# Designing a nanobody against a bacterial Rieske domain

A histidine stands on a strand of this bacterial Rieske domain-containing protein, with a glutamate and an isoleucine nearby, and our nanobody faces that patch. The structures and outcomes that follow are a model's predictions, plausible but untested by experiment.

Target sequence: MSSRRDVLRIFSLCAGVLAGLPRLLQAGKLALGLDKAEKLKKVGGSALLKIKERELLFVRESEDSIRVLDPTCTHKKCTVEYHAEAKALICPCHGSTYDLEGKVLKGPAEKPLKAFEAKLSDDKIIFSLD

Starting nanobody: QVQLQESGGGLVQAGGSLRLSCAASGTISSVDMMGWYRQAPGKQREWVAGILSNGGAFYADFVKGRFTISRDNAKNTVFLQMNSLKPEDTAVYYCNRYDFGRGGTIGPWGKGTQVTVSS

Predicted complex (target, then binder):
Amino acid sequence: MSSRRDVLRIFSLCAGVLAGLPRLLQAGKLALGLDKAEKLKKVGGSALLKIKERELLFVRESEDSIRVLDPTCTHKKCTVEYHAEAKALICPCHGSTYDLEGKVLKGPAEKPLKAFEAKLSDDKIIFSLD
Amino acid sequence: QVQLQESGGGLVQAGGSLRLSCAASGTISSVDMMGWYRQAPGKQREWVAGILSNGGAFYADFVKGRFTISRDNAKNTVFLQMNSLKPEDTAVYYCNRYDFGRGGTIGPWGKGTQVTVSS
């Protein structure tokens, strides 16, 4: 039989073992307990937190979703804030507005905010800073 | 201290238009958002629209396309042009300031201005 079939058998056994591990254990992943971020327990809440010397904005978008972004406005570097009723990130300095993926909705900013991969896992936020 | 006074409400037939005004006494910060809110009988107050000092405007989903918020900074006045009014727009309309630094509306609610849309 070809070496290709033998290789697939070996990878299948290794893949079976790796399938038992959560992807959240990959290198570069960080965890934040919701007990450390009271504002994030409620849908529509947000928190500005310093993580590894970076200021990050966390947004509880829904019961199942957390967004993590760099809040530095891409126009003139004011800090954007989440307005839950508008469902938008709004820079208070000049009115630049972004969606929760960081895309520009209204200038003067022209470039998106940096967004980071994030998810909720039970009582923890699991995210990556690249 | 900033005091806000709403005006311009009234009775209008469905499909009609009204223009609300919110006059401010005192200085409004250039970074504060001014907002319109409404409260129908038996309902919770809900946000309608907001505007920044630079003219950046935002609207609740139910308003899409029918209302336009604007402001005149020289007169410290915010407006809500309401077109294509529907009976479900019947409510008392209020304006207030939103302070991003504190994360909420500022000061007590005023008396508001009644908008009534008949079918």

Numbering runs sequentially along each chain, without an antibody scheme. Initially, the target's His83 lies against the binder's Met33 (CDR1), Trp47 (framework), Tyr98 and Phe100 (both CDR3). The target's Ile90 meets Phe100 along with Leu52 and Phe58 of CDR2. Each candidate is made from the baseline, the best design so far, and compared with it.

## M33Q and F58A

Would M33Q with F58A hurt the binder's grip? Yes, binding is predicted to weaken sharply, and no reliable pose emerges. Met33 rests on the target's His83, while Phe58 covers its Ile90 and Thr97. Glutamine is more polar and alanine has no ring, so either could cost nonpolar contact.

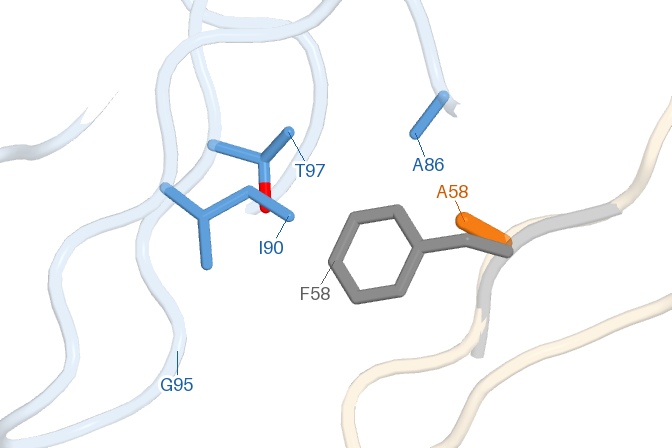
F58A, laid onto the baseline pose near Ile90 and Thr97, with the old side chain gray, the new one orange and target residues blue. Dashes in these pictures mark polar contacts in a single prediction; the text follows the consensus of the predictions, so the two can differ.

## F58L and G101S

Do F58L and G101S weaken binding? Yes, greatly, in a prediction that leaves the pose uncertain. Leucine is hydrophobic but lacks the flat face that Phe58 offers Ile90. Serine adds a side chain in CDR3, where Gly101 grazes the target's Glu81. We cannot separate the two effects.

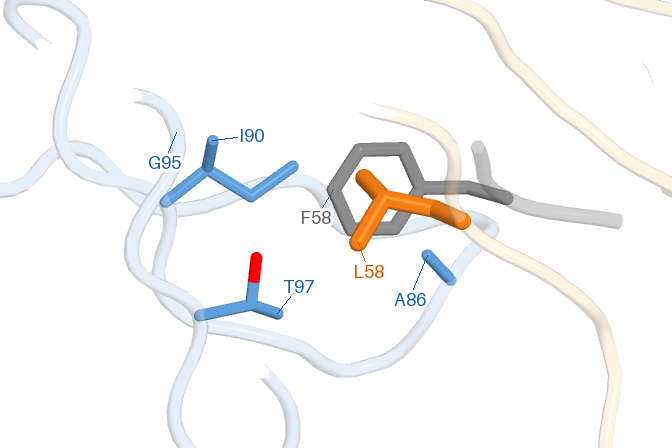
F58L beside the target's Ile90, Gly95 and Thr97.

## F100R and G101L

Is there any binding benefit from F100R with G101L? None: the pair is a large predicted liability, without a dependable pose. Phe100 spans the target's Glu81, His83 and Ile90. Arginine could in principle pair with the glutamate, but it sacrifices the ring, while leucine may crowd the space beside Glu81.

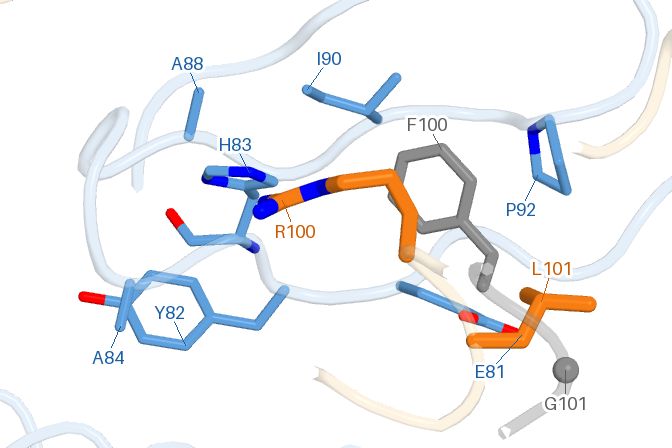
F100R and G101L, laid onto the baseline pose near the target's Glu81, His83 and Ile90.

## A57Y and F58N

Would A57Y with F58N loosen the hold? Yes, by a wide predicted margin, and the binder cannot be placed reliably. Tyrosine adds bulk in CDR2 where Ala57 just brushes the target's Lys106. Asparagine puts a small polar amide where a ring covered Ile90, probably a poor partner for that hydrocarbon side chain.

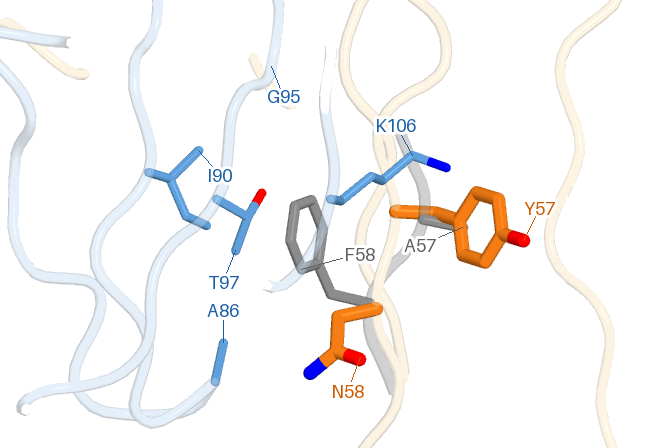
A57Y and F58N, laid onto the baseline pose near the target's Ile90, Thr97 and Lys106.

## L52V and F58N

Do L52V and F58N weaken binding? Yes, the prediction is worse, again with an unresolved pose. Both original residues lie against the target's Ile90, and both replacements are smaller, which may leave it poorly covered. The starting design remains the baseline.

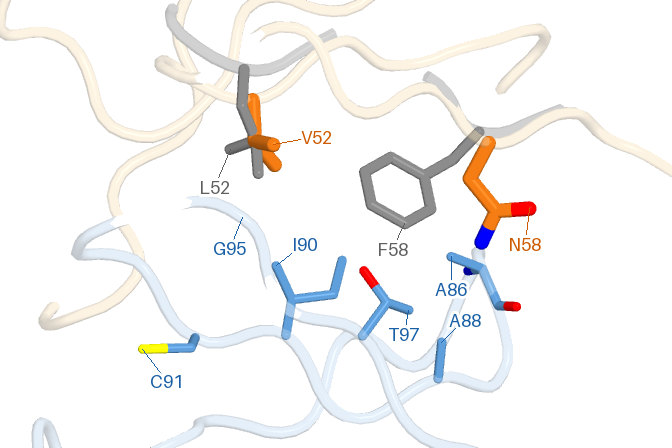
L52V and F58N, laid onto the baseline pose around the target's Ile90 and Thr97.

## D99V

Does binding gain anything from D99V? Yes, there is a predicted benefit, and this candidate becomes the baseline. Neither aspartate nor valine at this CDR3 position keeps a steady target contact. Nearby, though, the backbone of Gly101 gains a hydrogen bond to the target's Glu81, while Phe100 leaves His83. The effect seems indirect, perhaps through loop shape or the removal of a negative charge.

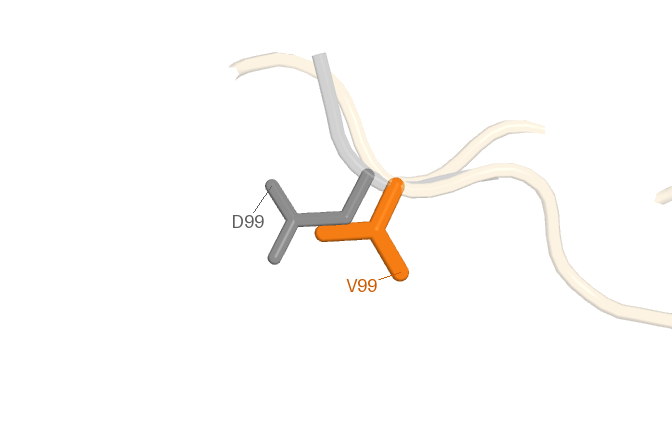
D99V, with no target residue close enough to be drawn.

## F58W

Would F58W hurt the grip? Yes, it is expected to weaken binding, so Phe58 stays. Tryptophan still lies on the target's Ile90 but loses Thr97. Being aromatic is apparently not enough here, as the larger double ring may fit the surface less well.

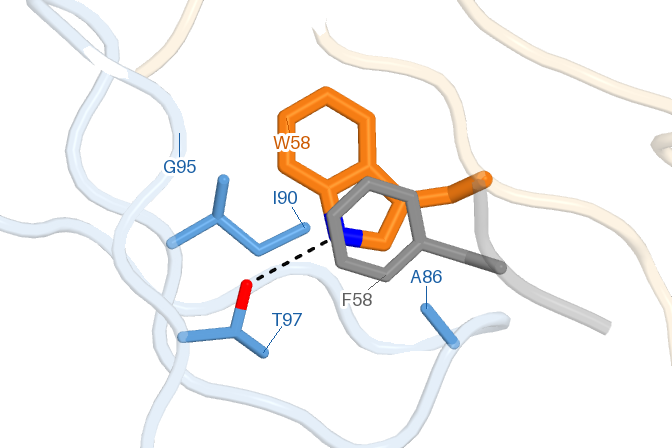
F58W against the target's Ile90, with Thr97 nearby.

## G101E

Does G101E weaken binding? Yes, according to the model, which finds no trustworthy pose. Gly101 hydrogen bonds through its backbone to the target's Glu81, and glutamate could bring a like charge close. Yet uncharged serine and leucine also fared badly in their pairs, so glycine's small size or flexibility may be the common explanation.

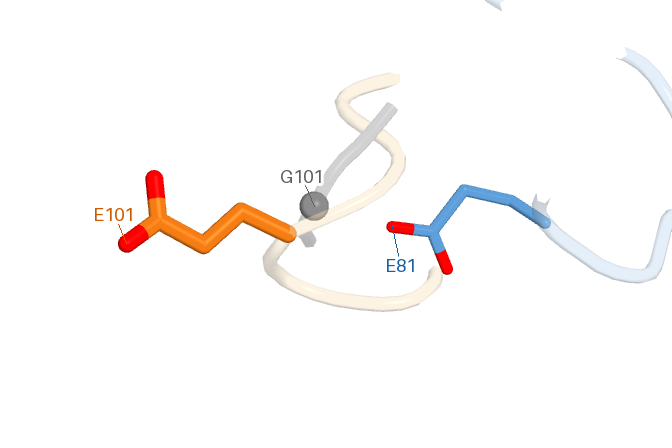
G101E near the target's Glu81.

## G56V and Y98W

Is there any benefit from G56V with Y98W? Yes, predicted binding improves, and both edits join D99V in the baseline. Trp98 keeps the tyrosine's contact with the target's His83 and extends to Tyr82. In CDR2, Gly56 only skims Lys106, and valine adds light touches on His94 and Gly95. The broader ring is a plausible contributor, but neither edit is tested alone.

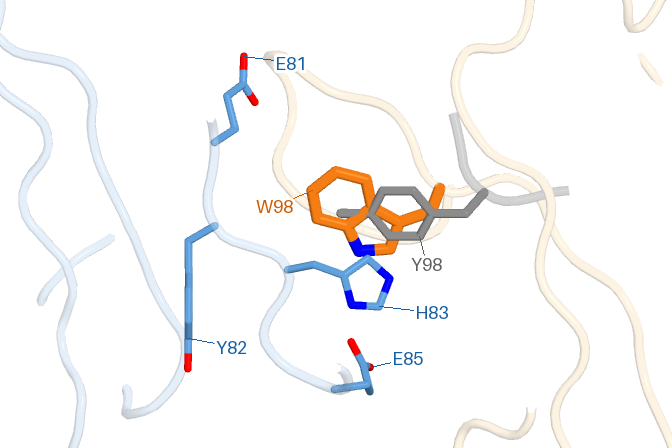
Y98W beside the target's Glu81, Tyr82, His83 and Glu85.

## L52Y and V56M

Would L52Y with V56M cost the binder its grip? Yes, the modelled loss is large, and no convincing pose remains. Leu52 now only grazes the target's Ile90, Cys91, Pro92 and Gly95, and Val56 sits lightly on the same loop. Light contact need not mean spare room, and these larger side chains may crowd it.

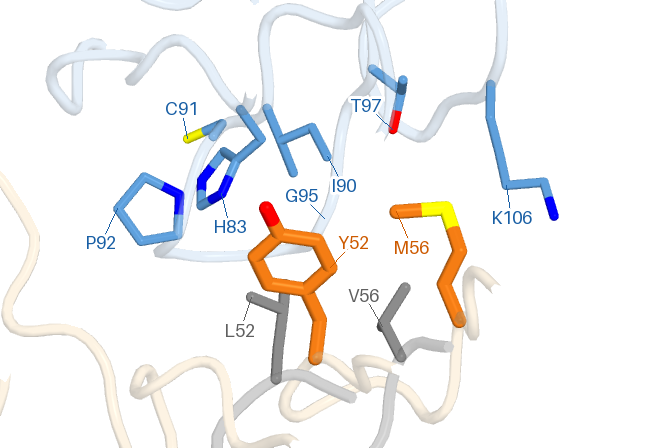
L52Y and V56M near the target's Ile90, Pro92, Gly95 and Lys106.

## A57L and F100M

Do A57L and F100M weaken binding? Yes, the predicted drop is steep, and the pose shifts. Ala57 has a backbone hydrogen bond to the target's Lys106, whereas leucine holds no steady contact. Methionine keeps Phe100's contacts with Ile90 and Pro92 but loses Glu81, and Trp47 comes away from His83. Either edit could be responsible.

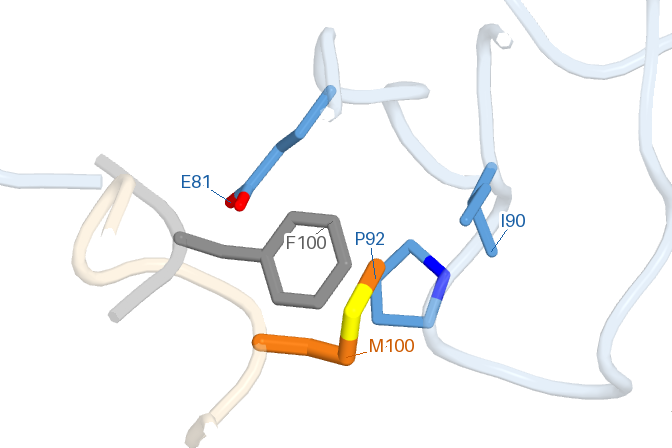
F100M near the target's Glu81, Ile90 and Pro92.

## M33I

Does M33I bring any binding benefit? None: it is a major predicted liability. Isoleucine retains methionine's contact with the target's His83 and even adds Ile90, so the contacts do not explain the result. Its stiffer, branched shape may suit this spot less well.

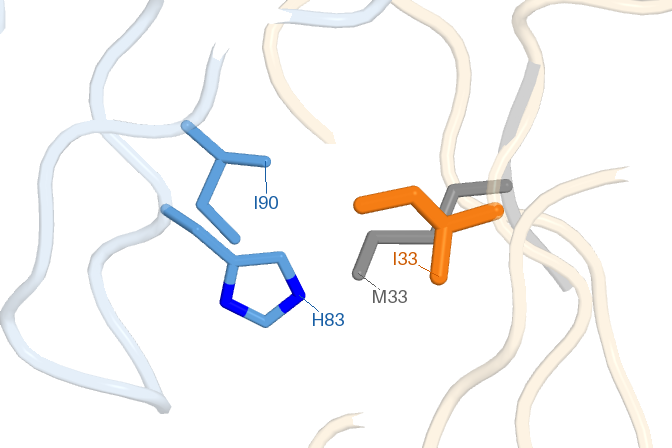
M33I against the target's His83 and Ile90.

## F58Y and F100D

Would F58Y with F100D hurt the grip? No, binding is expected to hold about steady, and the baseline is kept. Tyr58 stays on the target's Ile90 and hydrogen bonds to Thr97 and the backbone of Gly95. Asp100 trades Ile90 and Pro92 for His83, and brings its negative charge close to Glu81.

The pose also shifts. Met33 reaches the target's Pro92, and Trp98 gains contact with Ala86 and a hydrogen bond to Glu85. Meanwhile, Trp47 loses His83 and Gly101 loses its bond to Glu81. The gains and losses may simply cancel.

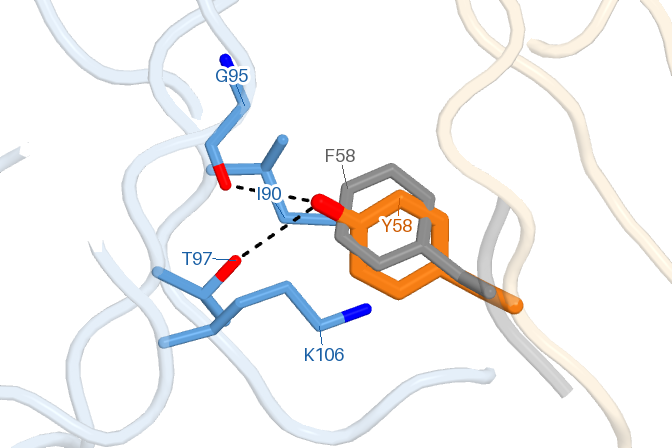
F58Y beside the target's Ile90, Gly95 and Thr97.

## F100E and R102E

Do F100E and R102E weaken binding? Yes, severely in the prediction, with no settled pose. Glutamate replaces the ring lying on the target's Glu81, Ile90 and Pro92, and a second replaces Arg102, which lightly touches Lys39. Repulsion from Glu81 is plausible, but the previous candidate tolerated Asp100, so one acid at position 100 cannot be the whole explanation.

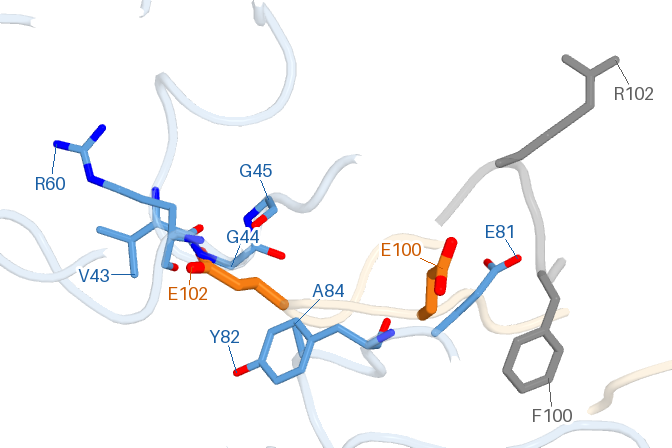
F100E and R102E, laid onto the baseline pose near the target's Arg60, Glu81 and Tyr82.

## F100Y

Is there any binding benefit from F100Y? Yes, a predicted one, and the edit is kept. The ring stays on the target's Glu81 and Pro92 and trades packing on Ile90 for His83. Tyrosine also hydrogen bonds to His83 and to the backbone of Ile90. Elsewhere, Leu52 settles onto Pro92 and Phe58 loses Thr97. The added hydroxyl probably helps by finding polar partners while the ring continues to cover the surface.

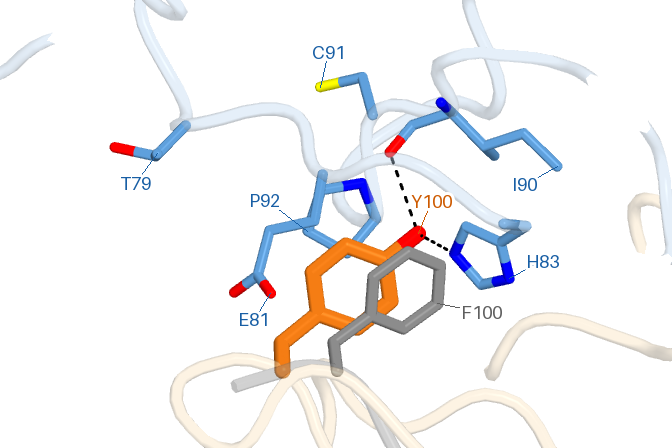
F100Y among the target's Glu81, His83, Ile90 and Pro92.

## The resulting design

The best design carries G56V, Y98W, D99V and F100Y. It is predicted to bind far better than the start, although confidence in its interface is only moderate.

Final nanobody: QVQLQESGGGLVQAGGSLRLSCAASGTISSVDMMGWYRQAPGKQREWVAGILSNGVAFYADFVKGRFTISRDNAKNTVFLQMNSLKPEDTAVYYCNRWVYGRGGTIGPWGKGTQVTVSS

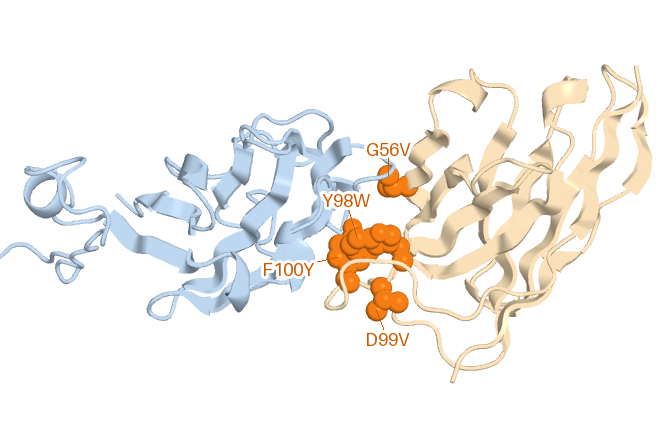
The whole final complex, with the target pale blue, the binder pale orange and side chains that differ from the start as orange spheres.

## What does this target want?

The predictions favor aromatic cover over the target's Glu81 and His83, supplied by the binder's Trp98 and Tyr100. Tyrosine at 100 has the most direct support, combining a ring with hydrogen bonds, whereas Trp98 arrives only alongside Val56.

Around the target's Ile90, they favor flexible Met33 and a single aromatic ring at 58, where phenylalanine is retained and tyrosine remains a possibility. The binder's Val31 and Leu52 provide modest nonpolar cover for Pro92, and Trp47 rests on Glu85 and Ala86.

The binder's backbone also carries the modelled interface, with Ala57 hydrogen bonding to the target's Lys106, Gly101 to Glu81 and Arg102 to Lys39. Keeping 57 small and 101 as glycine is favored, as is valine over aspartate at 99.

The clearest things to avoid, on these predictions, are isoleucine at 33, tryptophan at 58 and glutamate at 101. Nonaromatic residues at 58, added bulk at 52 or 57, and arginine, methionine or glutamate at 100 also look unfavorable, though that evidence comes only from paired edits.